# Nanobody substitutions against a Methanocalculus response regulator

The site on this response regulator from Methanocalculus sp. poses a mixed chemical problem. Its helices, strands and loops place nonpolar side chains among glutamates, hydroxyls and exposed backbone. A binder has to cover the greasy surface while compensating any polar groups that it cuts off from water.

Target sequence: MTANRIWIVEDEAIIALDLKKRLETRGFVISGISDTGVDAIDKIRKHQPNLILMDITLKGDMDGINAGEIIRSEMMIPIIYLTAYSDEQTLERAMITQPYGYISKPFLEEELFSTITTAIREHSMREMGLTGI

Starting nanobody (VHH): EVQLVESGGGVVQPGGSLRLSCVASRISSRLLQVAWYRQTPGNQRDWLATITFGGFTNYADSVKGRFTVSRDNAKNTVYLQMNSLRPEDTALYYCRDALLGYWGQGTLVTVSS

The predicted pose of the binder on its target:
């Protein structure tokens, strides 16, 4: 019952470290931080966190949604997307990866923590078969 | 372009109840994730509750047990049911979705003796 290991995927280092500090203060464990989608996929395969916070916008050719597609095709780890600015087309792309939710930047702390907690709880219930197959 | 319109605000006595509505247009209910906030003059907006596109809910401690968020996907509407209202609940109430990140004009709730 200690499903609180979070992986952060964010290419702005100051934002990633600030997010790590805030989550750790609230009792989450930050298993790692990736600044590219490719690194995230490789590291998440190895470390198997309980939840991924994924910035939609990442530097390079692979955005967060592309990374999320690959992760969801291989692993049953819940994803919450971080977005600074979104349109309906971008959200429709993201929905194909079946995320547990979205969090808008800049983060409102209580909203962020509540969304993460709900996603972990919902995912745990599905693994135990409490909400169906 | 997505639009959210809040309604249902008004004047109510302490201990009373009020239901706010957030009607969404130009977005599918499958994509709709709504959070409720409130703001008093001179303060930052406080998060109150979120309902995800899958129907899961979370609440701020200050309103847990008194406020309930729900959704009606057929009407593309999210509700905030507010019970046991107190004078400190007097505020401008807003709904927001994850898509735009914009704030509407809100709906005023006044709880007065």
């Amino acid at each position: 019952m200690t499903a609180n290991r979070i992986w952060i995927v964010e290419d702005e280092a100051i934002i990633a470290l600030d997010l790590k500090k805030r989550l750790e203060t609230r009792g989450f464990v930050i298993s790692g931080i990736s600044d590219t989608g490719v690194d995230a996929i490789d590291k998440i395969r190895k470390h198997q966190p309980n939840l991924i916070l994924m910035d939609i916008t990442l530097k390079g050719d692979m955005d967060g949604i592309n990374a999320g597609e690959i992760i969801r095709s291989e692993m049953m780890i819940p994803i919450i997307y971080l977005t600074a600015y979104s349109d309906e087309q971008t959200l429709e792309r993201a929905m194909i990866t079946q995320p547990y939710g979205y969090i808008s930047k800049p983060f409102l702390e209580e909203e962020l923590f509540s969304t993460i907690t709900t996603a972990i709880r919902e995912h745990s219930m599905r693994e135990m078969g409490l909400t169906g197959i | 372009e997505v639009q959210l319109v809040e309604s249902g605000g008004g004047v109510v006595q302490p201990g009373g109840s009020l239901r706010l509505s957030c009607v969404a247009s130009r977005i599918s209910s499958r994509l709709l994730q709504v959070a409720w906030y409130r703001q008093t003059p001179g303060n930052q907006r406080d998060w109150l509750a979120t309902i995800t596109f899958g129907g899961f809910t979370n609440y701020a401690d200050s309103v847990k047990g008194r406020f309930t968020v729900s959704r009606d996907n057929a009407k593309n509407t999210v509700y905030l049911q507010m019970n046991s209202l107190r004078p400190e609940d007097t505020a401008l109430y807003y709904c927001r979705d994850a898509l735009l990140g914009y704030w509407g004009q809100g709906t005023l709730v006044t709880v007065s003796s």

All structures here, and every shift in binding for better or worse, are computational predictions that no experiment has checked. Numbering runs sequentially along each chain, without an antibody scheme. Target residues are labelled as such, and all others belong to the binder. Each design is built on and compared with the baseline, the best design up to that point.

## Design 1: Leu31Met, Thr52Phe, Tyr59Ser and Ala98Ile

Together, these substitutions outperform the starting nanobody in silico by a wide margin. In CDR2, Thr52 only grazes target Tyr100, whereas Phe52 lies against target Gly101 and Thr115. In CDR3, Ile98 turns alanine's marginal approach to target Tyr102 into packing, and nearby Arg96 gains a hydrogen bond to target Ser104.

In CDR1, Met31 gives up leucine's contacts with target Glu88, Leu91, Glu92 and Met95, although Leu32 picks up the last of these. Position 59 stays peripheral. The larger side chains at 52 and 98 plausibly fill empty space, but their contributions are not isolated. This design becomes the baseline.

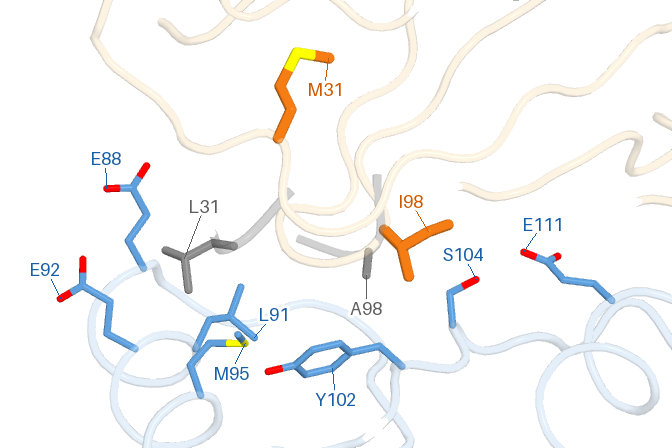
Ala98Ile and Leu31Met, with old side chains gray, new ones orange, and target residues including Leu91, Met95 and Tyr102 blue. Throughout, dashed lines are the polar contacts of just the one model drawn; the text counts only contacts that most of the models share.

## Design 2: Asn58Gly

Asn58Gly scores far below the baseline. The CDR2 asparagine hydrogen-bonds to Ser114 on a target helix, and glycine has no side chain to do so. A salt bridge between Arg30 and target Glu92 also disappears. The missing amide, perhaps with added backbone flexibility, is a likely cause, and Asn58 stays.

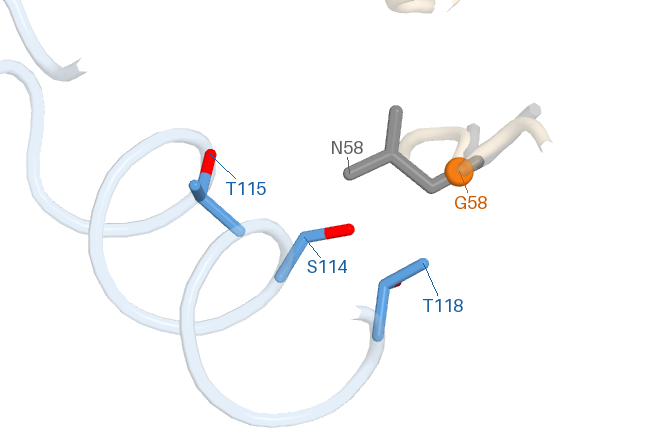
Asn58Gly beside target Ser114, Thr115 and Thr118.

## Design 3: Thr57Ala and Asn58Gly

With Thr57Ala and Asn58Gly, the modelled interface deteriorates sharply. Position 57 hardly reaches the target as either residue, while the hydrogen bond from 58 to target Ser114 is again absent. Met31 gains target Glu92 as Leu32 loses target Met95. Design 2 suggests that the glycine is enough to explain the drop. Neither substitution is kept.

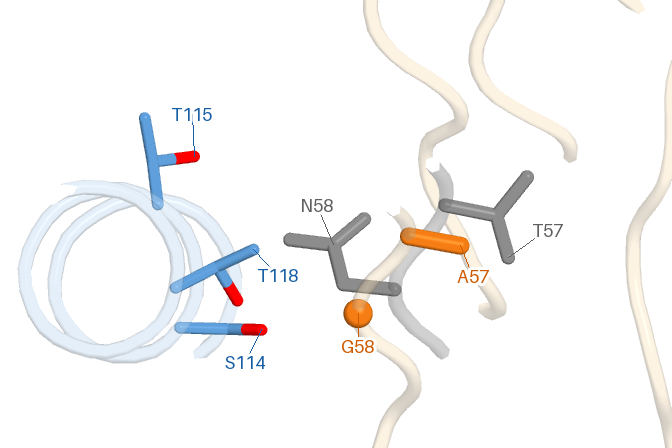
Asn58Gly and Thr57Ala with target Ser114, Thr115 and Thr118.

## Design 4: Gln33Tyr

Gln33Tyr is predicted to be strongly deleterious. The CDR1 glutamine rests against target Tyr102 and hydrogen-bonds to its backbone. The variant cannot be placed reliably on the target, so its contacts are unknown. A bulky phenol probably cannot reproduce the amide's fit against this strand, and Gln33 remains.

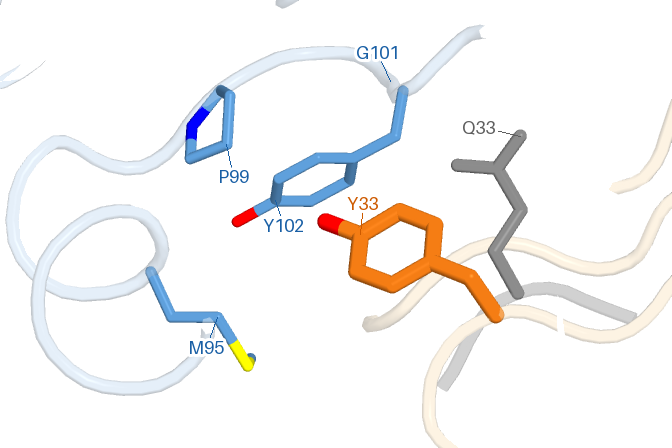
Gln33Tyr near target Met95, Pro99, Gly101 and Tyr102.

## Design 5: Thr57Ser and Leu100Phe

This pair greatly underperforms the baseline in silico. Ser57 stays at the fringe, as threonine does, and Phe100 in CDR3 meets target Leu91, as leucine does. Packing shifts elsewhere: Gln33 loses it with target Tyr102 and framework Tyr37 with target Glu111, while gains include Phe52 against target Thr118. These mixed changes do not clearly explain so large a drop. The baseline stands.

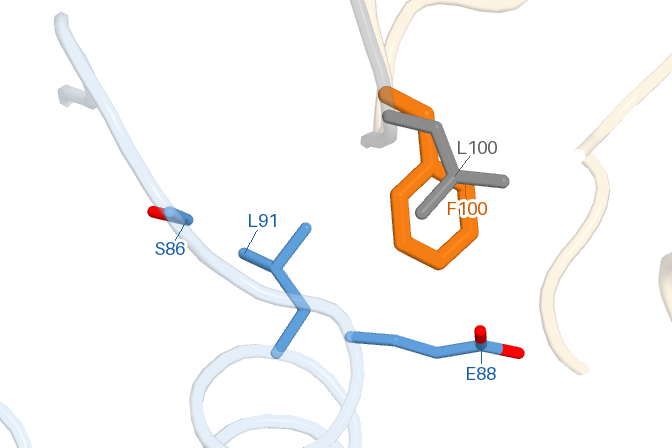
Leu100Phe with target Ser86, Glu88 and Leu91.

## Design 6: Tyr102Arg

Tyr102Arg, in the binder's CDR3, scores far below the baseline and is dropped. Neither side chain holds a stable contact with the target, yet the binder shifts position. Gln33 no longer packs against target Tyr102, nor Tyr37 against target Leu108, although Met31 and Phe52 gain contacts. The effect appears indirect, perhaps because the binder's tyrosine supports the shape of CDR3.

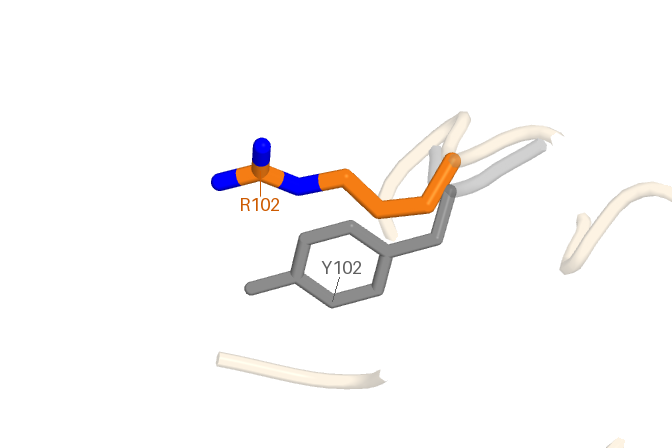
Binder Tyr102Arg, with the old binder laid onto the new pose and no target residue close enough to draw.

## Design 7: Phe56Leu and Leu99Lys

Phe56Leu with Leu99Lys is predicted to be highly deleterious. In the baseline, Phe56 in CDR2 covers target Tyr100, Thr118 and Glu122, while Leu99 in CDR3 sits against target Leu91 and Tyr102. No trustworthy arrangement emerges for the variant. Removing a broad ring or putting a charge against nonpolar surface could each be responsible, and both substitutions are discarded.

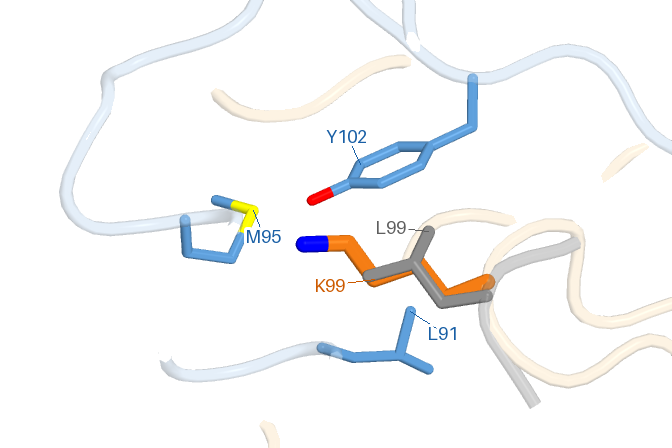
Leu99Lys near target Leu91, Met95 and Tyr102, with the variant laid onto the earlier design's pose.

## Design 8: Met31Leu, Ile98Ala, Leu99Phe and Leu100Tyr

This combination underperforms in silico and is not carried forward. Leu31 recovers its original contacts along the target helix. Ala98 exchanges packing against target Tyr102 for backbone hydrogen bonding with target Ser104. Phe99 keeps target Leu91 and reaches target Thr83 and Ser86, but also leaves target Tyr102. Position 100 moves from target Leu91 to target Tyr85.

Because Gln33 loses its packing there too, weaker coverage of target Tyr102 may outweigh the gains, though no single substitution can be blamed.

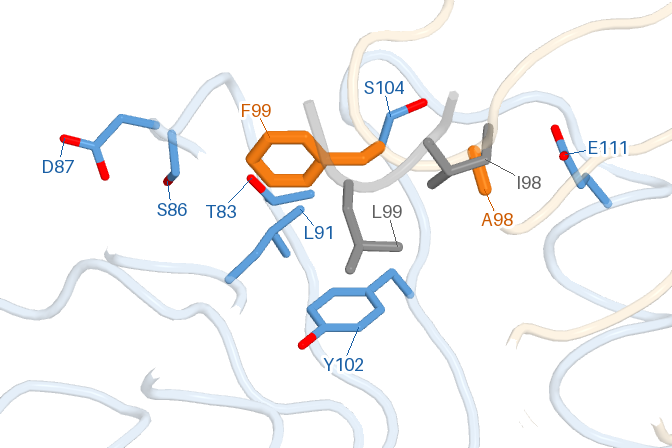
Leu99Phe and Ile98Ala among target Thr83, Ser86, Leu91, Tyr102 and Ser104.

## Design 9: Phe56Val

Phe56Val alone scores far below the baseline. The model finds no dependable placement for this variant. Short, branched valine probably cannot span the surface that phenylalanine covers across target Tyr100, Thr118 and Glu122. Phe56 is retained, and its loss may also have contributed in design 7.

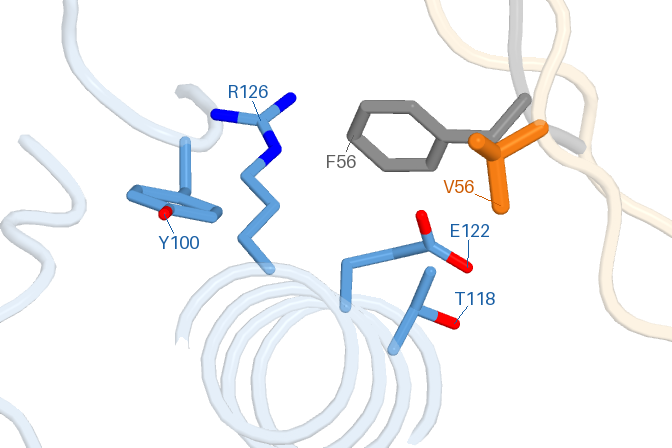
Phe56Val with target Tyr100, Thr118, Glu122 and Arg126.

## Design 10: Ser59Tyr and Leu99Phe

With Ser59Tyr and Leu99Phe, the modelled interface improves. Phe99 preserves leucine's contacts with target Leu91 and Tyr102 and extends to target Ile56, Ser86, Thr90 and Ala94. Ile98 adds target Ile103 and Gln33 adds target Gly101, while the Arg30 salt bridge and Leu32 packing are lost. Position 59 merely brushes target Ser114 either way.

The ring filling a largely nonpolar pocket is the likelier explanation, although it is not tested alone. Its different contacts in design 8 suggest that its neighbours affect how it sits. Both substitutions enter the baseline.

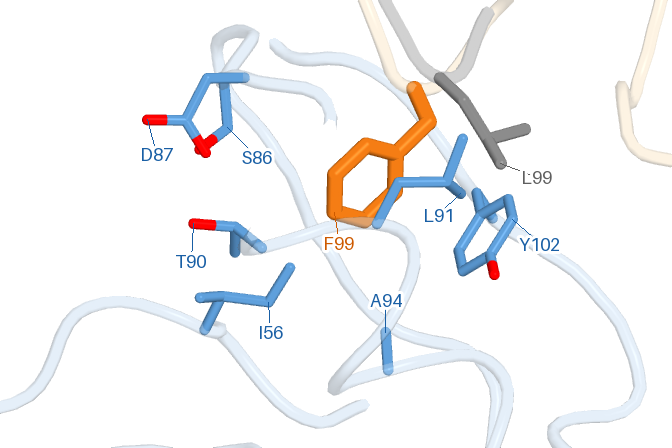
Leu99Phe among target Ile56, Ser86, Thr90, Leu91, Ala94 and Tyr102.

## Design 11: Met31Leu, Phe52Leu, Ile98Ala and Leu100Phe

This set scores below the new baseline and is set aside. Leu31 broadens contact around target Met95, and Leu52 trades target Gly101 for target Thr118. Ala98 again bonds through its backbone to target Ser104, giving up target Tyr102 and Ile103. Phe100 leaves target Asp87, Glu88 and Leu91 for target Tyr85, and Asn58 loses its hydrogen bond. As in design 8, alanine at 98 and a ring at 100 accompany rearranged CDR3 contacts, which may fit less well.

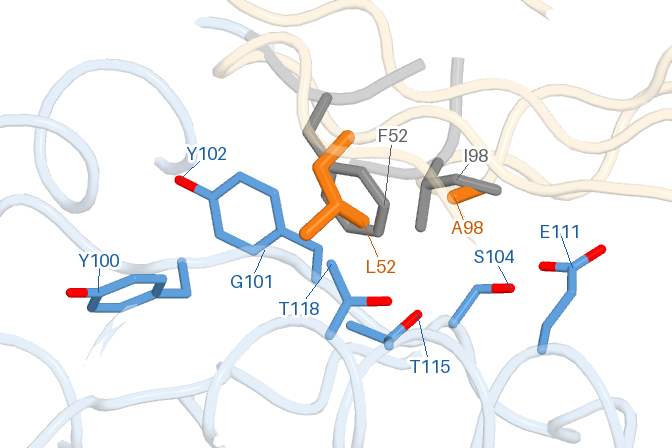
Ile98Ala and Phe52Leu with target Gly101, Tyr102, Ser104, Thr115 and Thr118.

## Design 12: Ser29Ile and Met31Leu

These CDR1 substitutions are predicted to be strongly deleterious, and neither is kept. Position 29 makes no lasting contact as serine or isoleucine, and position 31 touches target Met95 as methionine or leucine. The contacts do not explain this result.

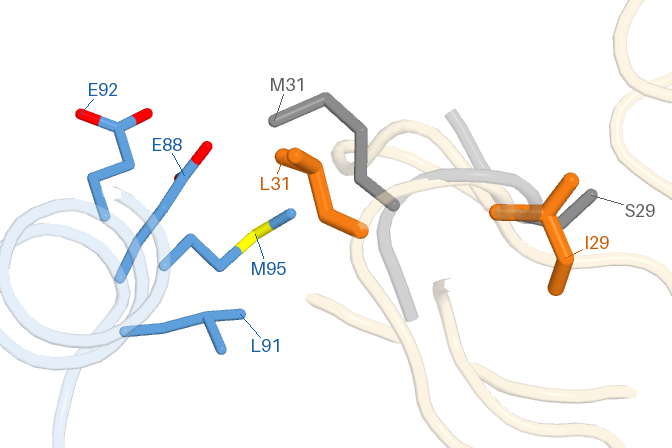
Met31Leu and Ser29Ile with target Glu88, Leu91, Glu92 and Met95.

## Design 13: Thr50Ile, Phe56Tyr, Asn58Gln and Leu100Phe

In silico, this design underperforms severely, leaving the baseline unchanged. Beforehand, Thr50 skims target Glu111, Phe56 rests on target Thr118 and Glu122, Asn58 bonds to target Ser114, and Leu100 meets target Asp87, Glu88 and Leu91. The variant's placement is too uncertain to give contacts. An added hydroxyl at 56 or a longer amide at 58 could disturb a close fit, but the four effects cannot be separated.

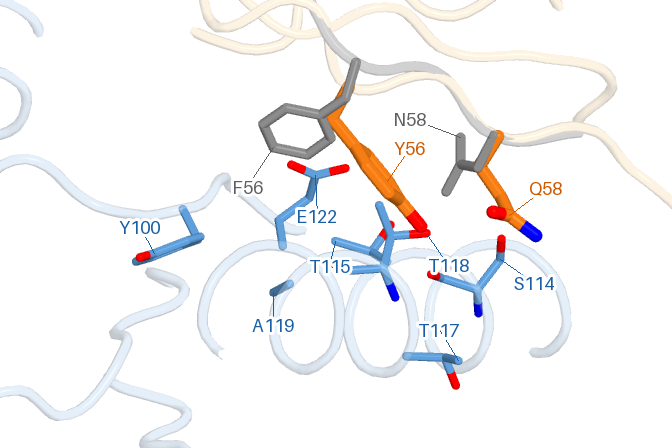
Phe56Tyr and Asn58Gln near target Tyr100, Ser114, Thr118 and Glu122, with the variant laid onto the earlier design's pose.

## Design 14: Phe52Tyr, Phe53Asn, Arg96Ser and Leu100Ala

The modelled interface deteriorates greatly with these substitutions, and none is adopted. Tyr52 gains a hydrogen bond to target Thr115 but loses target Gly101. The other three positions disengage: 53 from target Pro99 and Tyr102, 96 from target Ser104, and 100 from target Asp87, Glu88 and Leu91. Asn58 switches its bond from target Ser114 to target Thr118. The new polar contacts seem insufficient to repay these losses.

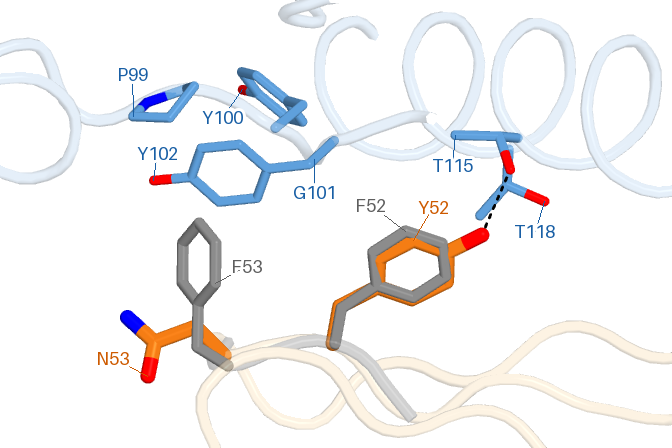
Phe52Tyr and Phe53Asn beside target Pro99, Gly101, Tyr102 and Thr115.

## Design 15: Phe53Met

Phe53Met is predicted to be beneficial and joins the baseline. This CDR2 position keeps its packing against target Tyr102 and gives up target Pro99, so the contacts alone do not account for the gain. Flexible methionine may settle against the target's ring more easily than phenylalanine, while preserving the nonpolar character that asparagine lacks in design 14.

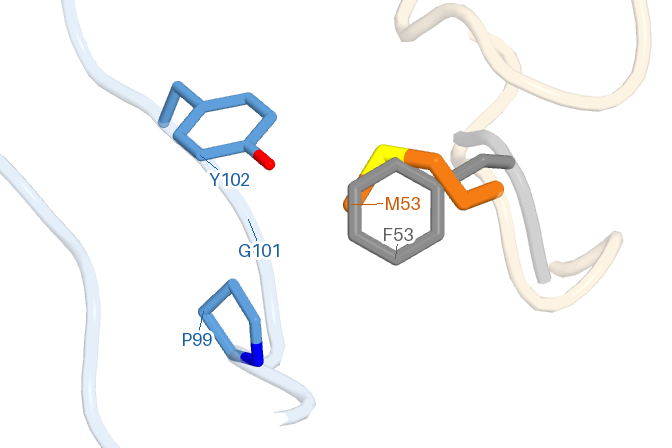
Phe53Met with target Pro99, Gly101 and Tyr102.

## The resulting nanobody

Design 15 is the best overall, scoring far above the start with a confidently modelled interface. It carries Leu31Met, Thr52Phe, Phe53Met, Ala98Ile and Leu99Phe, with position 59 back to tyrosine.

Final sequence: EVQLVESGGGVVQPGGSLRLSCVASRISSRMLQVAWYRQTPGNQRDWLATIFMGGFTNYADSVKGRFTVSRDNAKNTVYLQMNSLRPEDTALYYCRDIFLGYWGQGTLVTVSS

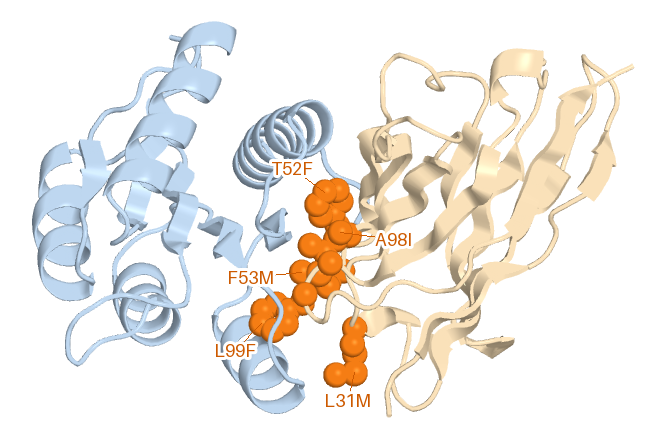
The whole final complex, with the target pale blue, the binder pale orange, and side chains that differ from the start as orange spheres.

## What this target wants from a binder

The predictions favor nonpolar coverage of the target strand from Gly101 to Ser104 and its flanking helices. Phe52, Met53 and Ile98 line that strand, Phe99 fills the pocket around target Leu91 and Tyr102, and Leu100 and Met31 meet the adjoining helix. Of these, only Met53 is supported by a single substitution. Phenylalanine is also favored at 56, across target Tyr100, Thr118 and Glu122.

Among polar groups, the predictions favor the amides of Gln33, at the backbone of target Tyr102, and Asn58, at target Ser114. Arg96 hydrogen-bonds to target Tyr85 and Ser104, while the untested framework residues Tyr37 and Trp47 cover the region around target Glu111.

The predictions argue against tyrosine at 33, valine at 56, glycine at 58 and arginine at binder position 102, even though that residue lies off the interface. With less certainty, since they appear only in combinations, they also disfavor alanine at 98, lysine at 99, aromatic rings at 100, and trading nonpolar packing for new hydrogen bonds.